A minibinder against the exposed strands of a cupin

The binder covers a sheet surface on a cupin from Pseudomonadota, where tryptophan, methionine, isoleucine and leucine side chains form a nonpolar patch bordered by backbone available for hydrogen bonding. All structures and outcomes described here are computed predictions, with no laboratory measurement behind them.

The target sequence is MNKKMKAFGMDANGRSTWTEVDIPFKEVTALHAETAKQDGGWWGISINQPGEPIGGGPEEMHLTNQPRMVWAMSGHLDNKLQSGEVRRSSMGEGVYVQGLSLHHSSFARSRDPVITLSLTFPGTDKYEFKK

The 78-residue starting design is MNIDFSGEDLEIKHDEEKKILHIKQGDKEVDVKSPLAAKFEQSPDKTKLTFVSPEGIKMVFTQYTKDGEKYISYEITR

Predicted complex (target, then binder):
């Protein structure tokens, strides 16, 4: 069973766009699913104060150099694309980020720090999830 | 403040009573406020990170090492 996750990356015209990626989960029981082993294995945790921008200051766009998956573990993570379109990841939600995507990330105002778990995959553009 | 921890020797301890998440990597460490009802846990061998949402959804991320190469898998339990 595939689970869809929101994603963004560069389209053929060089514009960052929202899309989806399928994550190949195998159902072990009705209530439990797992993936096969995926390449990479570099994980990270970021802690950011509410209202602080990520990656180069207020509203500055930056290019992602490696594909990664980012999960919001606390607070709200907003990703803004060149079009101005924004999508939010709240506690328990995630976003897949293709390499070479141009975007800006920010933290929505809240009482709690924004905590994210990131998983970095090999390559420079798109990572092919293994079944 | 933006503080990043990545790579090897990542240690996570969650003091649920004090609502503090302690994160350490080498000489770098911090205490941060944790989500009220969420639970964070790391296995004793440091290969698994577990997150339990306030709604009870459990996510486990498992890191594997073989011949110096790293791999990761994800589990979801509802």
């Amino acid at each position: 069973m595939n689970k869809k996750m929101k994603a963004f990356g560069m389209d053929a015209n060089g514009r960052s766009t929202w899309t989806e990626v399928d994550i190949p989960f195998k159902e072990v029981t009705a209530l439990h699913a797992e993936t096969a082993k995926q390449d990479g294995g570099w994980w990270g945790i970021s802690i950011n104060q509410p209202g602080e921008p990520i990656g180069g200051g207020p509203e500055e766009m930056h290019l992602t150099n490696q594909p990664r998956m980012v999960w919001a573990m606390s607070g709200h993570l907003d990703n803004k694309l060149q079009s101005g379109e924004v999508r939010r990841s709240s506690m328990g939600e995630g976003v897949y980020v293709q390499g070479l995507s141009l975007h800006h990330s920010s933290f929505a105002r809240s009482r709690d720090p924004v905590i994210t778990l990131s998983l970095t995959f090999p390559g420079t553009d798109k990572y092919e999830f293994k079944k | 403040m933006n503080i990043d921890f990545s790579g090897e020797d990542l240690e996570i301890k969650h003091d649920e009573e004090k609502k503090i998440l302690h994160i350490k990597q080498g000489d770098k460490e911090v205490d941060v406020k944790s989500p009220l009802a969420a639970k964070f846990e790391q296995s004793p061998d440091k290969t698994k990170l577990t997150f339990v949402s306030p709604e009870g959804i459990k996510m486990v991320f498992t890191q594997y090492t073989k011949d110096g190469e790293k791999y990761i898998s994800y589990e979801i339990t509802r």

Binder strand 1 and the following loop pair with the target backbone from W43 to I47, while strand 8 and the tail run along target L31 to G40. Between these edges, binder F40, L49, F51, M59 and F61 cover the patch. Each mutant derives from the working design, the best so far.

The first mutant, with I to L at position 3, L to D at position 10 and Q to N at position 63, is predicted to bind less tightly than the starting design. Strand 1 slips, so that binder L3 pairs with target I45 and binder M1 takes over target I47. Binder D10 loses the nonpolar contact with target I45, and the shorter N63 no longer reaches target G41 or W43. Any of these changes could contribute, and none is kept.

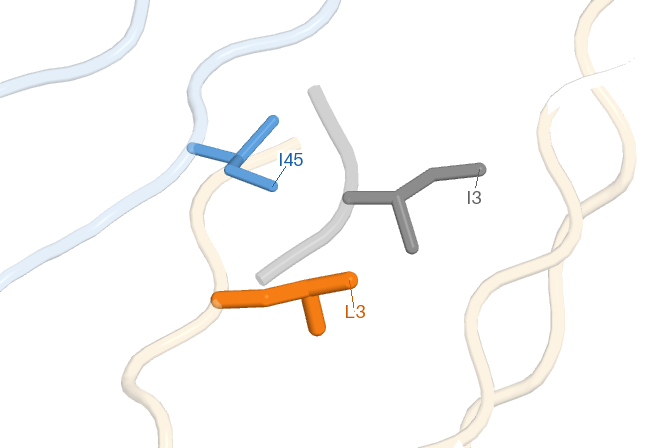
I to L at position 3 near target I45, with the old binder overlaid on the new pose, the old side chain gray, the new orange and target residues blue. Each close-up shows one of several predicted models, with close polar atoms joined by dashes; some don't hold up in repeat predictions, and the text doesn't count them.

For K to E at position 33, F to P at position 51, P to H at position 54 and Y to F at position 64, the prediction is much worse binding. The binder cannot be placed reliably, and the mutant is dropped. Proline may be the liability, since it removes the ring that covered target M73, M91 and G92 and lacks the amide hydrogen used in strand pairing.

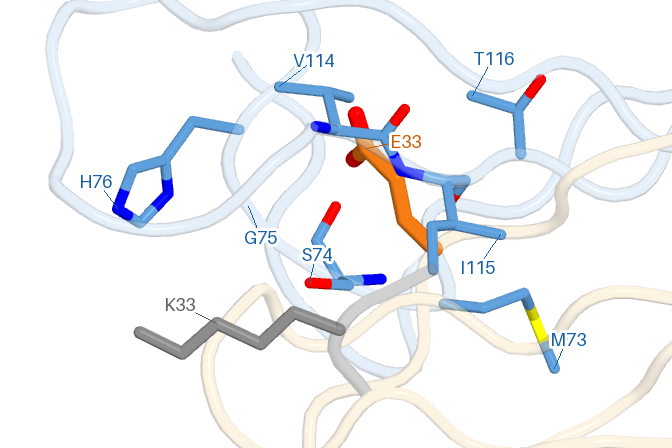
K to E at position 33, overlaid on the earlier pose near target M73, S74 and I115.

In the modelled complex, F to L at position 5, S to A at position 6 and R to W at position 78 make binding far less favorable. No dependable arrangement emerges. Binder F5 and R78 had paired with target I45 and L31, so both ends of the binder may be disturbed. The starting design stays.

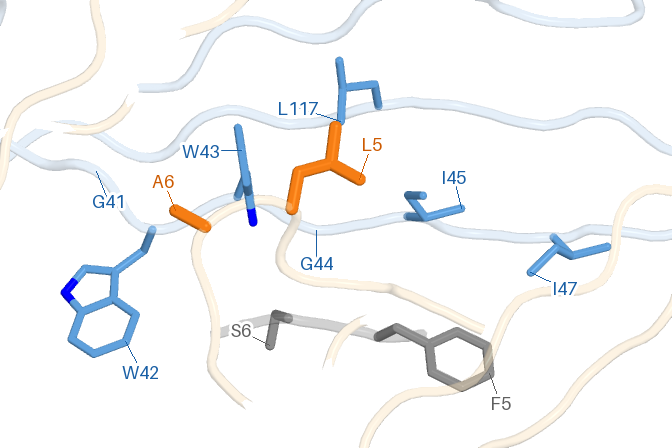
F to L at position 5 and S to A at position 6, overlaid on the earlier pose near target W43, I45 and I47.

With V to A at position 32 and K to T at position 70, the predicted association is weaker, and the mutant is set aside. Binder A32 still touches target I47. Binder T70 keeps its backbone bond to target G40 but leaves G41 and W42, suggesting that shorter side chains cover these sites less well.

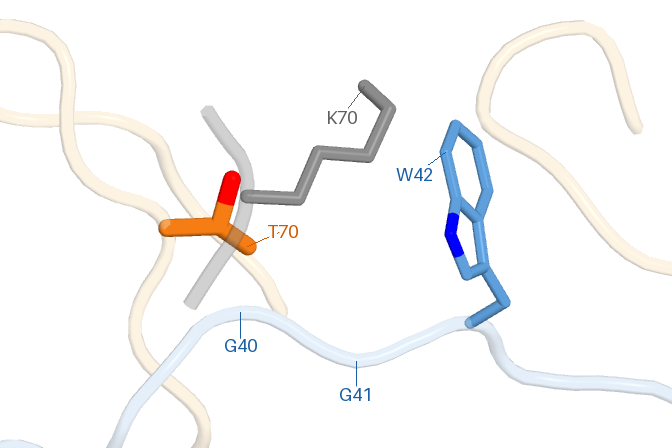
K to T at position 70 beside target G40, G41 and W42.

The mutant with S to Q at position 6, A to S at position 38 and F to M at position 40 is expected to bind about as tightly as the working design. Binder Q6 rests against target G44, binder S38 hydrogen-bonds to the backbone of target M73, and binder M40 preserves nonpolar contact with that methionine. The added contacts bring no evident net benefit, and the substitutions are not retained.

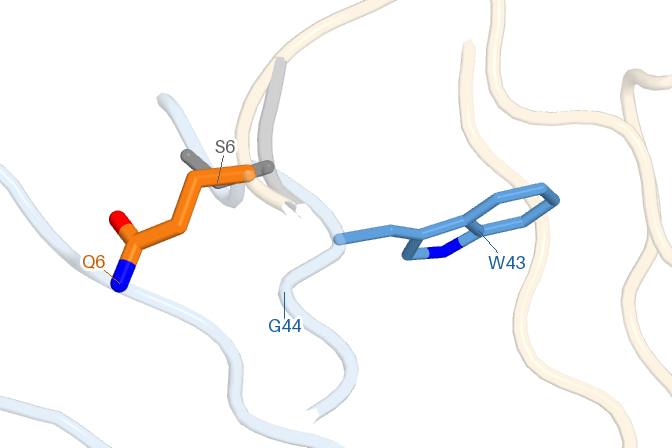
S to Q at position 6 beside target W43 and G44.

For M to I at position 59, I to V at position 76 and T to S at position 77, the forecast is essentially unchanged binding. Binder I59 and V76 still meet target W71 and F25, respectively, although positions 76 and 77 lose their hydrogen bonds to target H32. Conserved nonpolar character may explain the tolerance. The working design is unchanged.

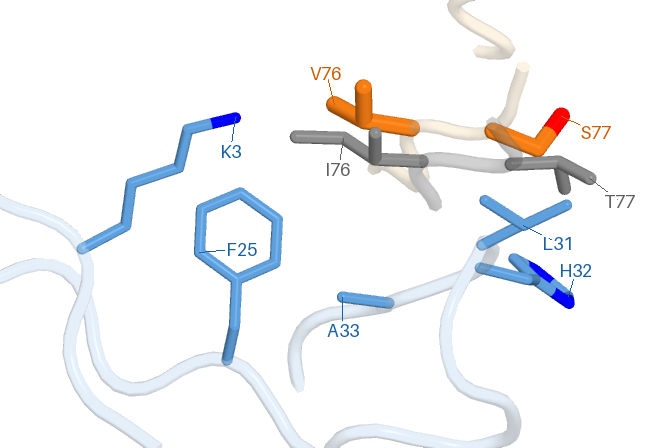
I to V at position 76 and T to S at position 77 near target F25, H32 and A33.

In the computed complex, the mutant with K to G at position 19 and I to S at position 72 binds more favorably, and it becomes the working design. Binder S72 gives up packing against target W43 and L119 but keeps its backbone bond to target Q38, and both its backbone and hydroxyl now bond to target G40. A small polar residue may suit this loop backbone. Position 19 has no persistent target contact, though its contribution cannot be excluded.

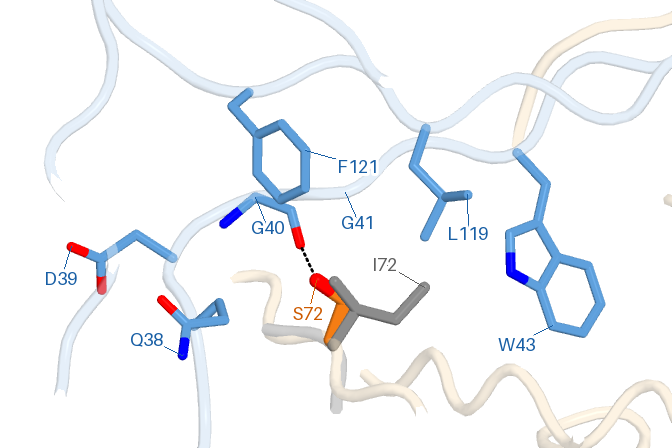
I to S at position 72 near target Q38, G40, W43 and L119.

With K to P at position 33, V to T at position 52, M to Q at position 59 and S to I at position 72, the modelled association is about as strong as in the working design. Binder I72 trades the bonds to target G40 for contact with L119, while binder Q59 leaves target W71 and hydrogen-bonds to the G92 backbone. Either the other substitutions compensate, or serine matters less than its contacts suggest. The working design keeps S72 and takes none of these changes.

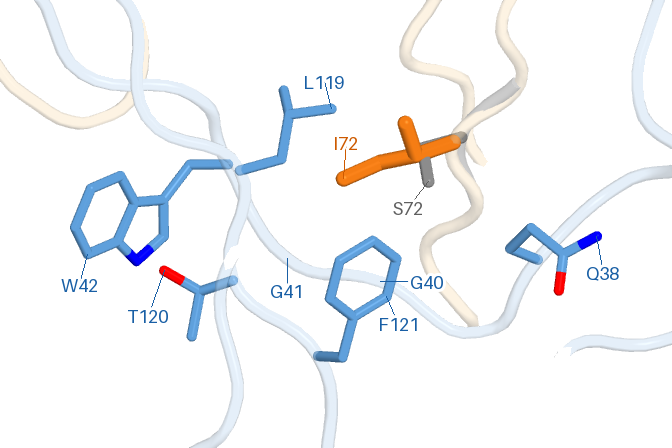
S to I at position 72 near target Q38, G40 and L119.

The mutant with S to Q at position 6 and F to L at position 40 is predicted to bind less tightly and is discarded. Binder Q6 lies against target W42, and binder L40 still meets target M73, but contacts elsewhere with target I45, S74 and the W43 backbone lapse. Glutamine was tolerated earlier, which casts suspicion on leucine, although the differing backgrounds prevent a firm assignment.

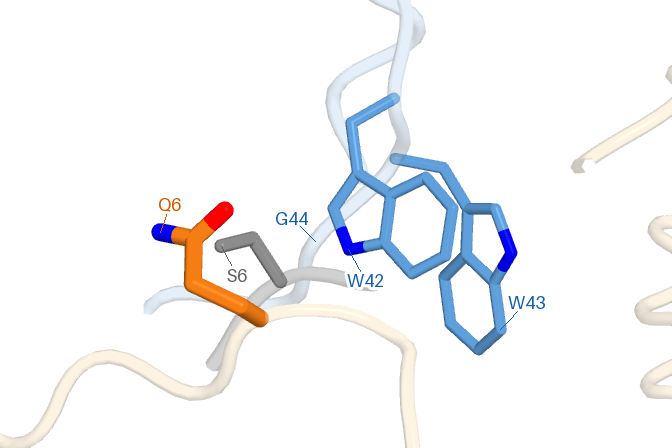
S to Q at position 6 beside target W42, W43 and G44.

For Y to R at position 64, E to P at position 75 and R to Y at position 78, much worse binding is expected. No reliable complex is obtained, and the working design stands. Binder E75 had sat near the like charge of target E34, but proline removes its hydrogen bond to target H32 and may distort strand 8. Binder R64 could also repel target K37, against which the tyrosine lay.

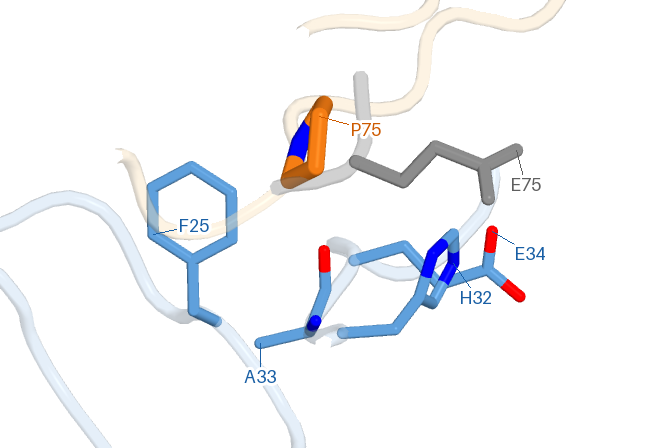
E to P at position 75 near target H32, A33 and E34.

As modelled, the mutant with D to G at position 4, F to L at position 5, L to F at position 49 and K to N at position 70 binds far less favorably. Binder G4 loses the hydrogen bond to target S46, binder L5 loses contact with target I47, and binder N70 and S72 no longer bond to target G40. Binder F49 still touches target W43, so loosening at both edges is a plausible cause. Nothing is carried forward.

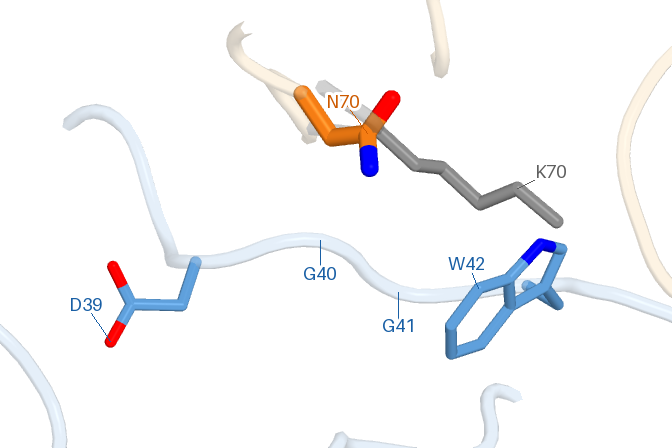
K to N at position 70 beside target G40, G41 and W42.

With V to A at position 32, F to N at position 61, Q to M at position 63 and K to R at position 70, the computed association is far weaker. The binder's placement becomes uncertain, and the mutant is rejected. Binder F61 had spanned target W43, W71, M73, L117 and L119. A small polar asparagine probably cannot fill that space, although its effect is not isolated.

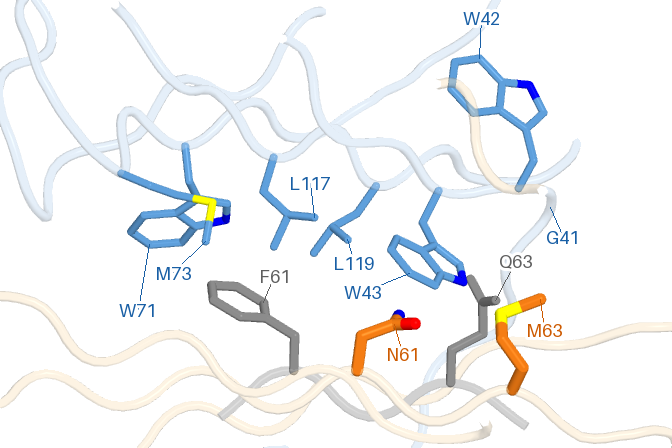
F to N at position 61 and Q to M at position 63 near target W43, W71 and L117.

The mutant with T to Y at position 47 and L to E at position 49 is predicted to bind far less tightly and is not kept. It yields no trustworthy structure of the complex. Binder L49 had rested on target W43 and L117, where burying a charge is probably costly, and the bulky tyrosine might also crowd target W43.

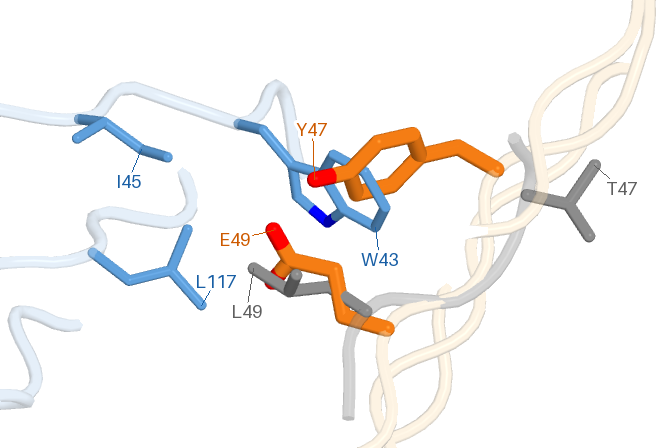
L to E at position 49 and T to Y at position 47, overlaid on the earlier pose near target W43, I45 and L117.

For V to I at position 30, S to F at position 53, K to E at position 66 and Y to I at position 74, the prediction is better binding. Previously unengaged positions join the interface, as binder F53 covers target M73, M91 and G92 and binder E66 forms a salt bridge with target K37. Binder I74 keeps the backbone bonds to target T35 and contact with F25, while its other packing shifts from target T35 and W71 to M69 and L119. Nonpolar coverage and charge pairing may both help, and all four substitutions enter the working design.

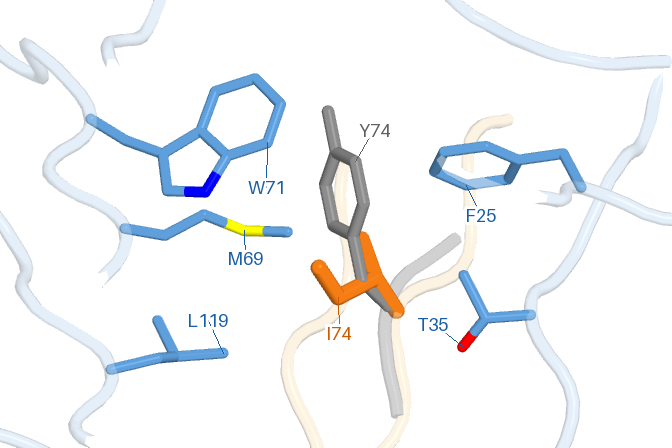
Y to I at position 74 among target F25, T35, M69, W71 and L119.

In the predicted complex, D to S at position 4, A to V at position 37 and R to K at position 78 make binding more favorable, and all are adopted. Binder S4 and K78 preserve the existing bonds to target S46 and L31, and binder V37 has no lasting contact, so these sites do not explain the gain. Repacking may contribute, since binder I30, V32 and L36 settle against target I47, I115 and M73 as binder L10 and F40 lose contacts.

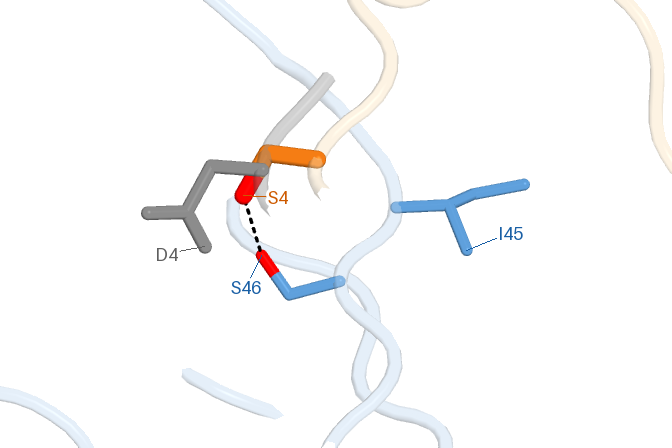
D to S at position 4 beside target I45 and S46.

With F to Q at position 5, S to P at position 6, I to A at position 23 and K to H at position 33, the association is expected to be weaker, and the mutant is dropped. Binder Q5 loses the pairing with target I45 and the packing against I47, and binder M1 replaces I3 opposite target I47. Losing the aromatic ring beside a new proline plausibly lets strand 1 slip.

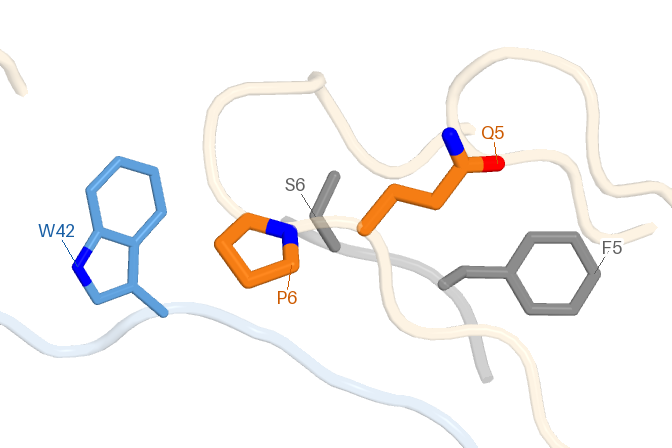
F to Q at position 5 and S to P at position 6 near target W42, with the old binder overlaid on the new pose.

The best design overall carries S4, G19, I30, V37, F53, E66, S72, I74 and K78. Its interface is confidently modelled, and its predicted binding is far better than that of the starting design.

Its sequence is MNISFSGEDLEIKHDEEKGILHIKQGDKEIDVKSPLVAKFEQSPDKTKLTFVFPEGIKMVFTQYTEDGEKYSSIEITK

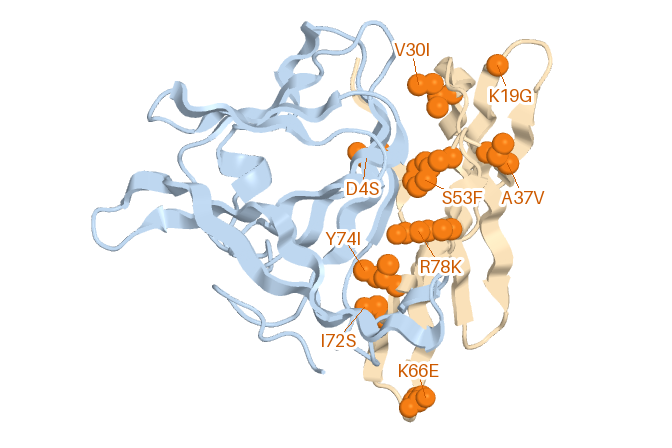
The whole final complex, with the target pale blue, the binder pale orange and side chains that differ from the start as orange spheres.

The predictions favor a binder that pairs with the target backbone along both edges of the nonpolar patch. Binder I3, F5 and G7 hold one edge, with a hydrogen-bonding side chain at position 4 facing target S46. Positions 70, 72, 74, 76 and 78 hold the other, with lysine retained at 70, serine or possibly isoleucine at 72, and nonpolar side chains at 74 and 76 against target F25. Between the edges, the favored design places L49 and F61 against target W43, F51 and F53 against target M73, and at the rim an acidic residue at 66 near target K37.

The predictions disfavor mutants that put polar or charged residues at positions 5, 10, 49 or 61, proline at strand positions 6, 51 or 75, or replacements at Q63, which bonds to the target backbone. Because the substitutions come in groups, each of these preferences is an inference.